Designing a nanobody against nitrogen regulatory protein P-II

The target is nitrogen regulatory protein P-II from Alphaproteobacteria. Its binding site lies mainly on two helical stretches, where small, nonpolar residues are bordered by charged ones. Every structure and binding outcome described here is computed rather than measured.

Target sequence: MITTFRRQKIEILVDAPLVRRVAAAAAGVGIVHYTLVPTLGGVGARGAWSDDQVTGAEAKVLFVAVTGEEKAEALATALAPLLDSHGLMLMIGPVEVVRGEKF

Starting nanobody sequence: QVQLVESGGGLVQPGGSLRLSCAASGSDFRVIIMGWYRQAPGEQRESVASMTDSGTTNYADSVKGRFTISRDNAKNTVALQMNSLKPEDTAVYYCHAFAFVGDDGDAYWGQGTQVTVSS

Computed backbone of the complex, before any changes:
């Protein structure tokens, strides 16, 4: 029998130059373990993006973390001013993890 | 920019108490999150406690029930009341903030204050 623990998965799609700002906010609420996933490209409300852009400014990175409910809410609150001004996509959802002490 | 200045560290016996304080200063800034990290020799820096400007707190499991974070948003100060101190709490404690200067949000760190819990 595998025991699982309920946590919150945070996924933030953000322009590559702004990843450090997301990481800074995460550190502010004690989220220090995360993964950065490069994206090949996509289509959003503002149009398409791709990782083949010469400048890299329009490339997007997915910030992924698993944490507790209070830290996830605190991060979302801290990033709220950036959601409209910088076009972040913030997704939070429940997830079951196997080794809960690590999250 | 934003500068963070800590105070209140020192040497204390096991079971004792200390209160750390930190003040943020600068021009045209707004602090969203304030809190404390600590780092013991040979260890990674770890989050101890944080508080948002709306009052939401987070604590490391190892300090829950013993440490209390408080914040004065008008003065941009944060304090950490540390009770029932243990030798394992010995570390350099760093004030930490996530703040906006204009539209630019970033992290700011203090220089650290030593806390030593020893008989």
């Amino acid at each position: 029998m595998i025991t699982t623990f309920r946590r919150q998965k945070i996924e933030i799609l953000v322009d590559a130059p702004l990843v450090r700002r997301v990481a800074a906010a995460a550190a502010g609420v004690g989220i220090v373990h995360y993964t950065l996933v490069p994206t090949l490209g996509g289509v959003g409300a503002r149009g398409a993006w791709s990782d083949d852009q010469v400048t890299g400014a329009e490339a997007k990175v997915l910030f992924v973390a698993v944490t507790g409910e209070e830290k996830a809410e605190a991060l979302a609150t801290a990033l709220a001013p950036l959601l409209d001004s910088h076009g972040l996509m913030l997704m939070i959802g429940p997830v079951e993890v196997v080794r809960g002490e690590k999250f | 920019q934003v500068q963070l200045v800590e105070s209140g560290g020192g040497l204390v016996q096991p079971g004792g108490s200390l209160r750390l304080s930190c003040a943020a200063s600068g021009s045209d800034f707004r602090v969203i999150i304030m809190g404390w990290y600590r780092q013991a020799p040979g260890e990674q820096r770890e989050s101890v406690a944080s508080m948002t400007d709306s009052g939401t707190t987070n604590y490391a499991d190892s300090v829950k029930g013993r440490f209390t974070i408080s914040r004065d948003n008008a003065k941009n100060t944060v304090a950490l009341q540390m009770n029932s101190l243990k030798p394992e709490d010995t570390a350099v404690y760093y004030c930490h903030a996530f703040a906006f200067v204009g539209d630019d949000g970033d992290a700011y760190w203090g220089q650290g204050t030593q806390v030593t819990v020893s008989s």

Numbering runs sequentially along each chain, without an antibody scheme. In the starting binder, I32 and I33 of CDR1 both rest on target A78, while T52 and N58 of CDR2 meet target A74 and K71. Framework Y37 hydrogen-bonds to the backbone of target A27. CDR3 lays F98 and F100 on nonpolar surface, and its D104 and D106 form salt bridges with target arginines.

Q: Does the A107→L variant lose or gain predicted affinity relative to the starting design?

A: It gains a great deal and becomes the running best. Both side chains at this CDR3 position sit against target A24, but the larger leucine probably buries more nonpolar surface. Binder H96 also acquires a hydrogen bond to the backbone of target G28.

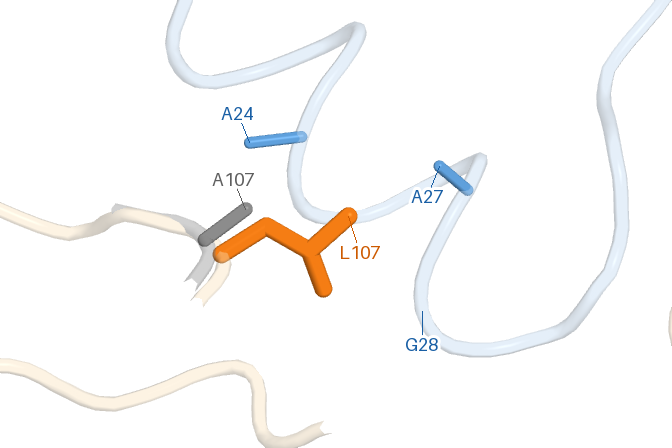
A107→L beside target A24, A27 and G28, with the old side chain gray, the new one orange and target residues blue. Here and below, any dashes link polar atoms that lie close in one sampled model; the text goes by what most predictions agree on, which may be fewer bonds.

Q: Choose one label for the predicted effect of S54→D: beneficial, detrimental, or neutral.

A: Strongly detrimental, so serine stays. This CDR2 residue has no consistent contact with the target, and the aspartate variant cannot be placed reliably. The contacts do not explain the loss.

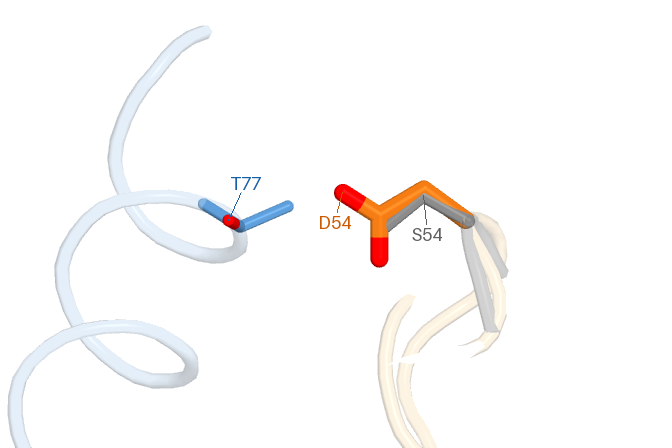
S54→D near target T77, overlaid on the earlier design's pose.

Q: Is T52→N expected to increase the binder's affinity for the target?

A: No; a large decrease is expected. The CDR2 threonine rests on target A74, whereas asparagine leaves the bound arrangement uncertain. A polar amide may suit the alanine less well than threonine's methyl group does.

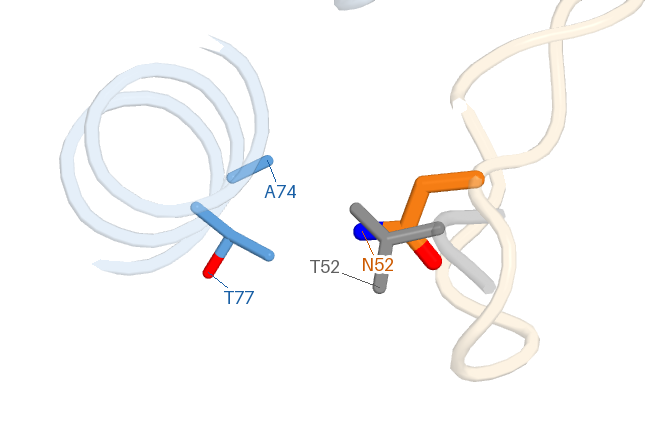
T52→N with target A74 and T77.

Q: Could you tell me whether T56→Y loses or gains predicted affinity relative to the running best?

A: It loses heavily. T56 in CDR2 only grazes target E70, and no dependable complex emerges with tyrosine. Its long, rigid ring may not fit here.

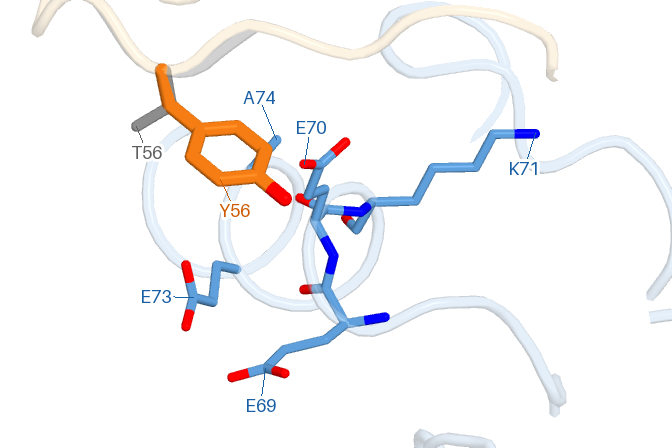
T56→Y overlaid on the earlier pose, near target E70, K71, E73 and A74.

Q: Which label fits the predicted effect of I32→Y with F100→Y: beneficial, detrimental, or neutral?

A: Detrimental, by a wide margin. Binder I32 covers target A78 and binder F100 covers target P81 and L82, but the variant has no trustworthy placement. Extra bulk or hydroxyl groups could disturb this nonpolar patch, though neither swap can be singled out.

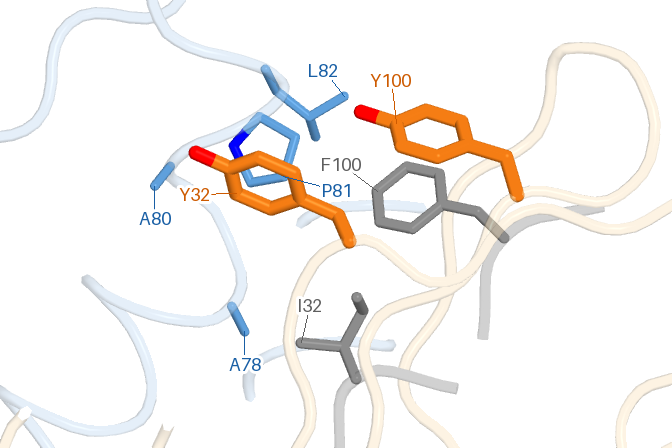
I32→Y and F100→Y with target A78, P81 and L82.

Q: Is S50→K together with F98→L expected to increase affinity?

A: No; a steep decrease is expected. S50 in CDR2 brushes target G28 and V29, while F98 in CDR3 lies across target A24, A25 and A78. The variant's position is unresolved. Lysine may push a charge against nonpolar surface, leucine may cover less than the ring, or both.

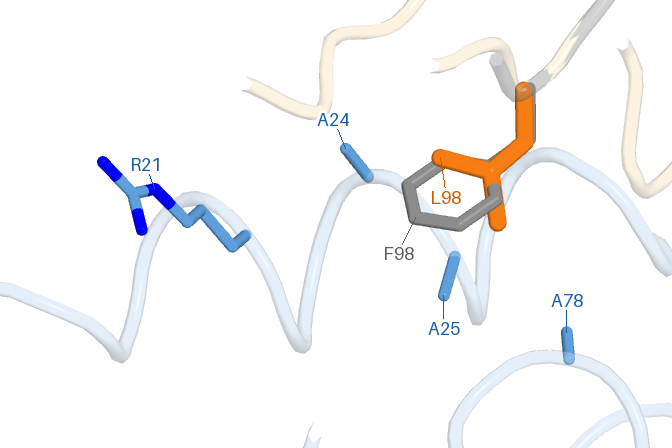
F98→L overlaid on the earlier pose, with target R21, A24, A25 and A78.

Q: Does the variant carrying D53→T and D103→E lose or gain predicted affinity?

A: It loses a great deal. D53 in CDR2 has no lasting target contact, and D103 in CDR3 only skims target R21. The variant yields no reliable complex, which these sparse contacts leave unexplained.

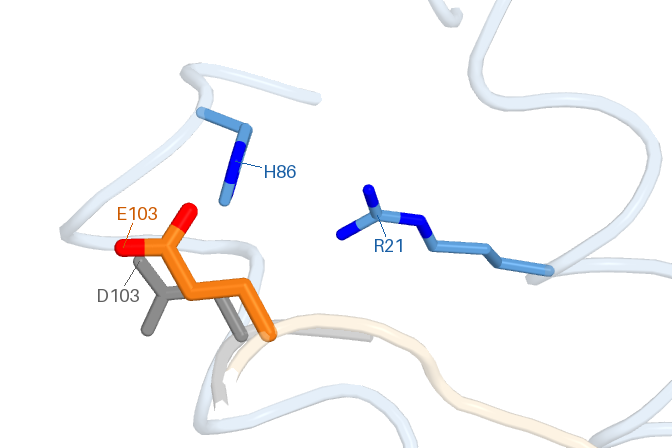
D103→E near target R21 and H86.

Q: Choose one label for the computed effect of R30→W: beneficial, detrimental, or neutral.

A: Detrimental. The CDR1 arginine scarcely reaches target P81, whereas tryptophan settles against it. Aromatic rings often pair well with proline, so this contact does not explain the decline. Closer packing alone does not guarantee a better prediction.

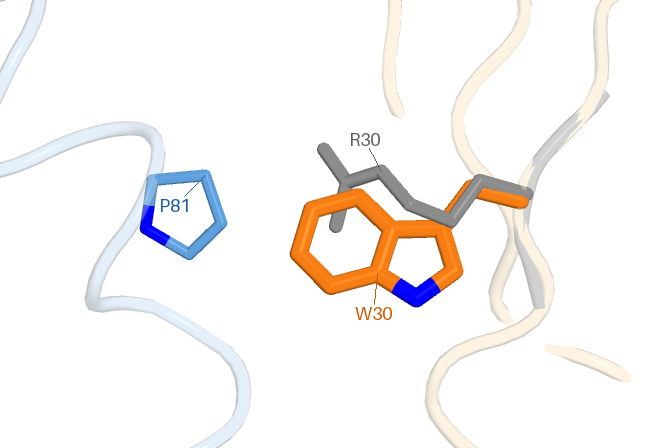
R30→W beside target P81.

Q: Is I32→G with F98→Y expected to increase affinity?

A: No; a large decrease is expected. Glycine gives up the CDR1 contact with target A78. Binder Y98 keeps target A24 and A25 and hydrogen-bonds to the backbone of target R21, but also loses A78. Binder D104 gains packing against R21. Uncovering A78 plausibly outweighs these additions, although the trial does not separate the swaps.

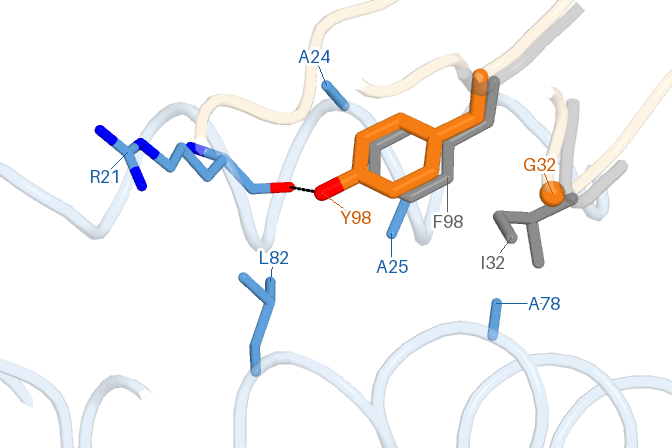
I32→G and F98→Y with target R21, A24, A25 and A78.

Q: Relative to the running best, does F98→P lose or gain predicted affinity?

A: It loses sharply. The ring that covers target A24, A25 and A78 is gone, and no convincing bound arrangement remains. Proline probably cannot span these alanines, and may also distort the CDR3 backbone.

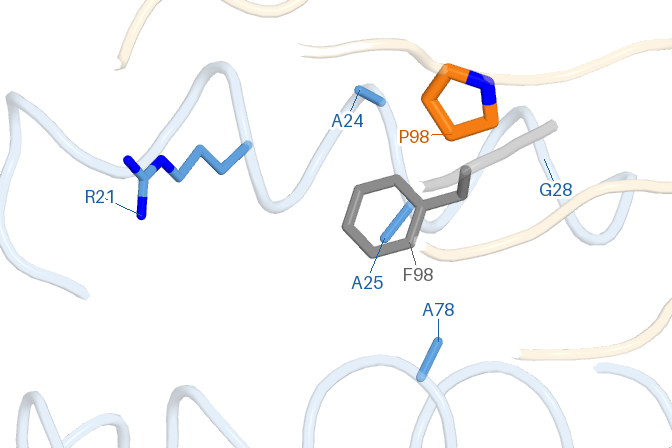
F98→P with target A24, A25, G28 and A78.

Q: Would you label T56→S beneficial, detrimental, or neutral for predicted binding?

A: About neutral, so the running best still carries only A107→L. Threonine's faint contact with target E70 disappears with serine, suggesting that its methyl group contributes little.

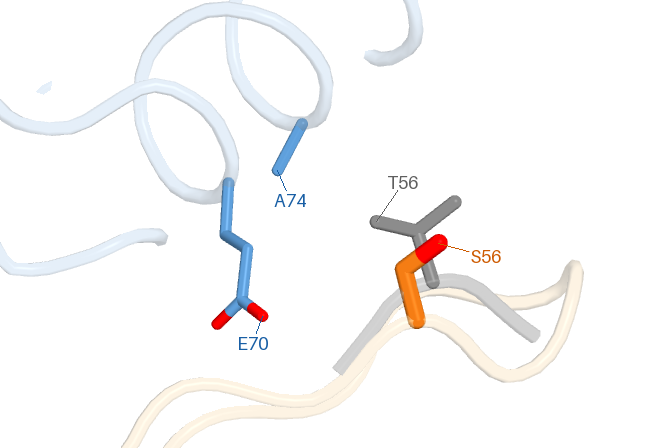
T56→S near target E70 and A74.

Q: Is T56→I with G105→V expected to increase affinity?

A: Yes, an increase is expected, and both swaps join the running best. Where threonine grazes target E70, binder I56 lies against target E73, A74 and T77. In CDR3, G105 has only a light contact with target R21 in the previous best, whereas V105 packs against it and forms a backbone hydrogen bond. Isoleucine may offer reach that serine and threonine lack without tyrosine's bulk, and valine may suit arginine's hydrocarbon stem. The credit belongs to the pair.

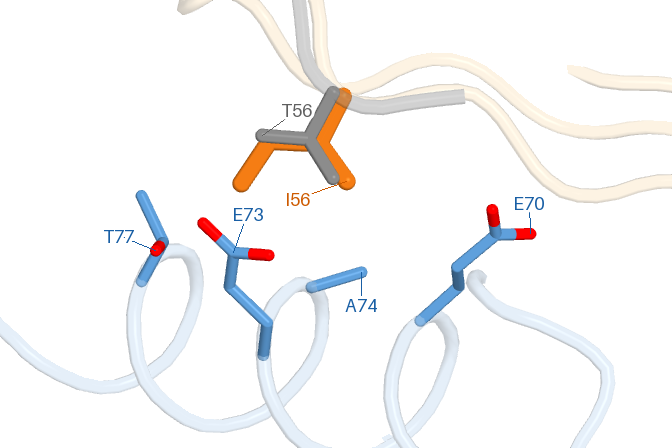
T56→I with target E70, E73, A74 and T77.

Q: Please say whether F98→Q with L107→A loses or gains predicted affinity.

A: It loses by a wide margin. Both original CDR3 residues cover target A24, with F98 also on target A25, and the variant cannot be positioned with confidence. A polar amide and a shorter side chain probably leave these alanines poorly covered.

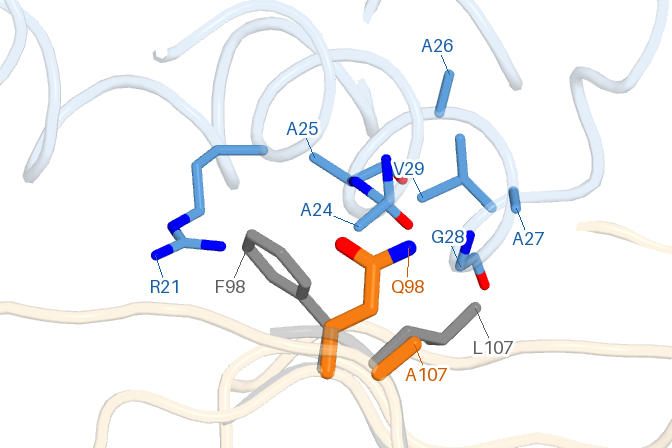
F98→Q and L107→A overlaid on the earlier pose, near target A24, A25, A27 and G28.

Q: Choose one label for the modelled effect of N58→S with L107→A: beneficial, detrimental, or neutral.

A: Detrimental. N58 in CDR2 rests on target E70 and K71 and hydrogen-bonds to the K71 backbone, while serine merely brushes target V29 and K71. Binder A107 hardly reaches target A24. Elsewhere, binder H96 loses its hydrogen bond to target G28 and binder F100 loses target P81, although binder I33 gains target A25. Both shortened side chains may contribute to a looser fit.

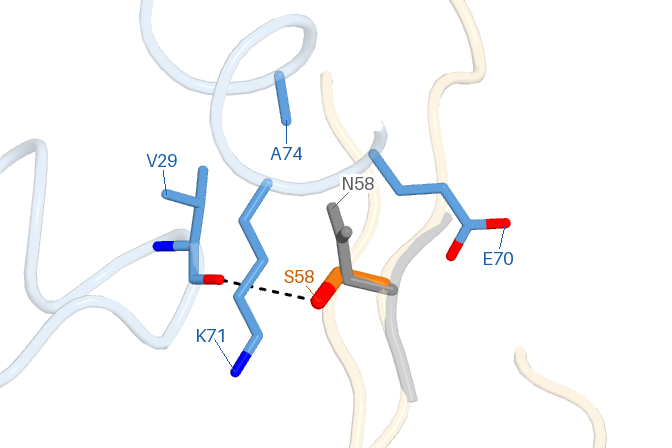
N58→S with target V29, E70, K71 and A74.

Q: Is I33→L with F98→V expected to increase affinity?

A: No; a large drop is expected. I33 in CDR1 sits on target G28, V29 and A78, and binder F98 on target A24 and A25. The variant has no dependable placement. Both replacements are nonpolar, which suggests that shape or size matters at one or both positions.

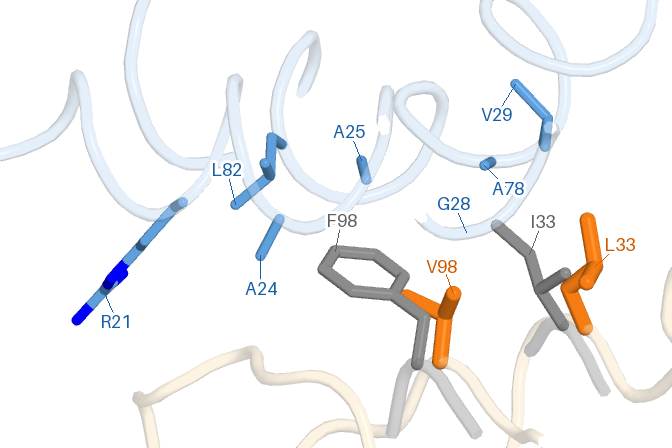
I33→L and F98→V with target A24, A25, G28, V29 and A78.

Q: Does I33→S lose or gain predicted affinity relative to the running best?

A: It loses heavily. Isoleucine bridges the two helical stretches through target G28, V29 and A78, and with serine the complex becomes uncertain. A small, polar side chain probably cannot fill that nonpolar space.

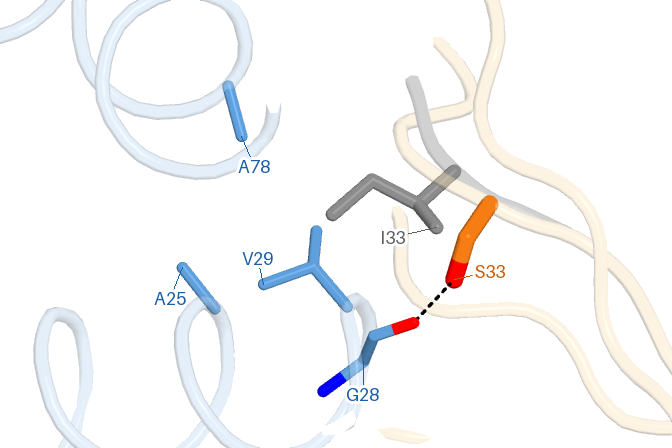
I33→S with target A25, G28, V29 and A78.

The best design overall carries T56→I, G105→V and A107→L. It is predicted to bind far better than the start, with a confidently modelled interface.

Final nanobody sequence: QVQLVESGGGLVQPGGSLRLSCAASGSDFRVIIMGWYRQAPGEQRESVASMTDSGITNYADSVKGRFTISRDNAKNTVALQMNSLKPEDTAVYYCHAFAFVGDDVDLYWGQGTQVTVSS

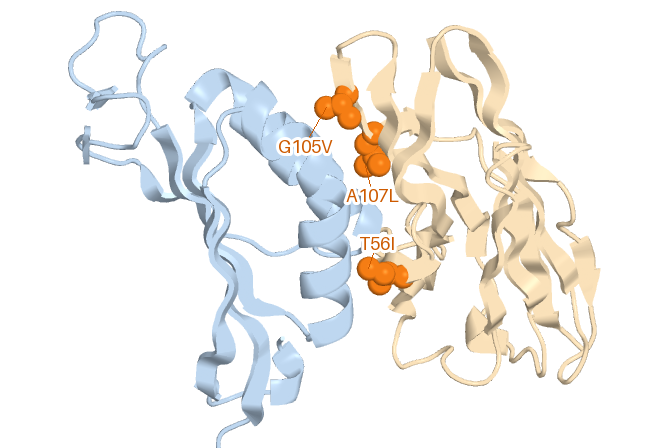
The whole final complex, with the target pale blue, the binder pale orange and the side chains changed by T56→I, G105→V and A107→L as orange spheres.

The predictions favor well-fitted nonpolar side chains over this target's alanine-rich helices. Single swaps support isoleucine at binder position 33, leucine at 107 and threonine at 52. Every variant replacing F98 fares far worse, though only proline is tried alone. I56 and V105 are favored as a pair, and the case for keeping I32, N58 and F100 also rests on combined swaps. Around this packing, binder Y37, N58 and H96 hydrogen-bond to the target backbone, while acidic D104 and D106 pair with target R21 and R20.

The predictions argue against shrinking the binder's central nonpolar residues or making them polar, against aspartate at 54, and against bulky tryptophan at 30 or tyrosine at 56.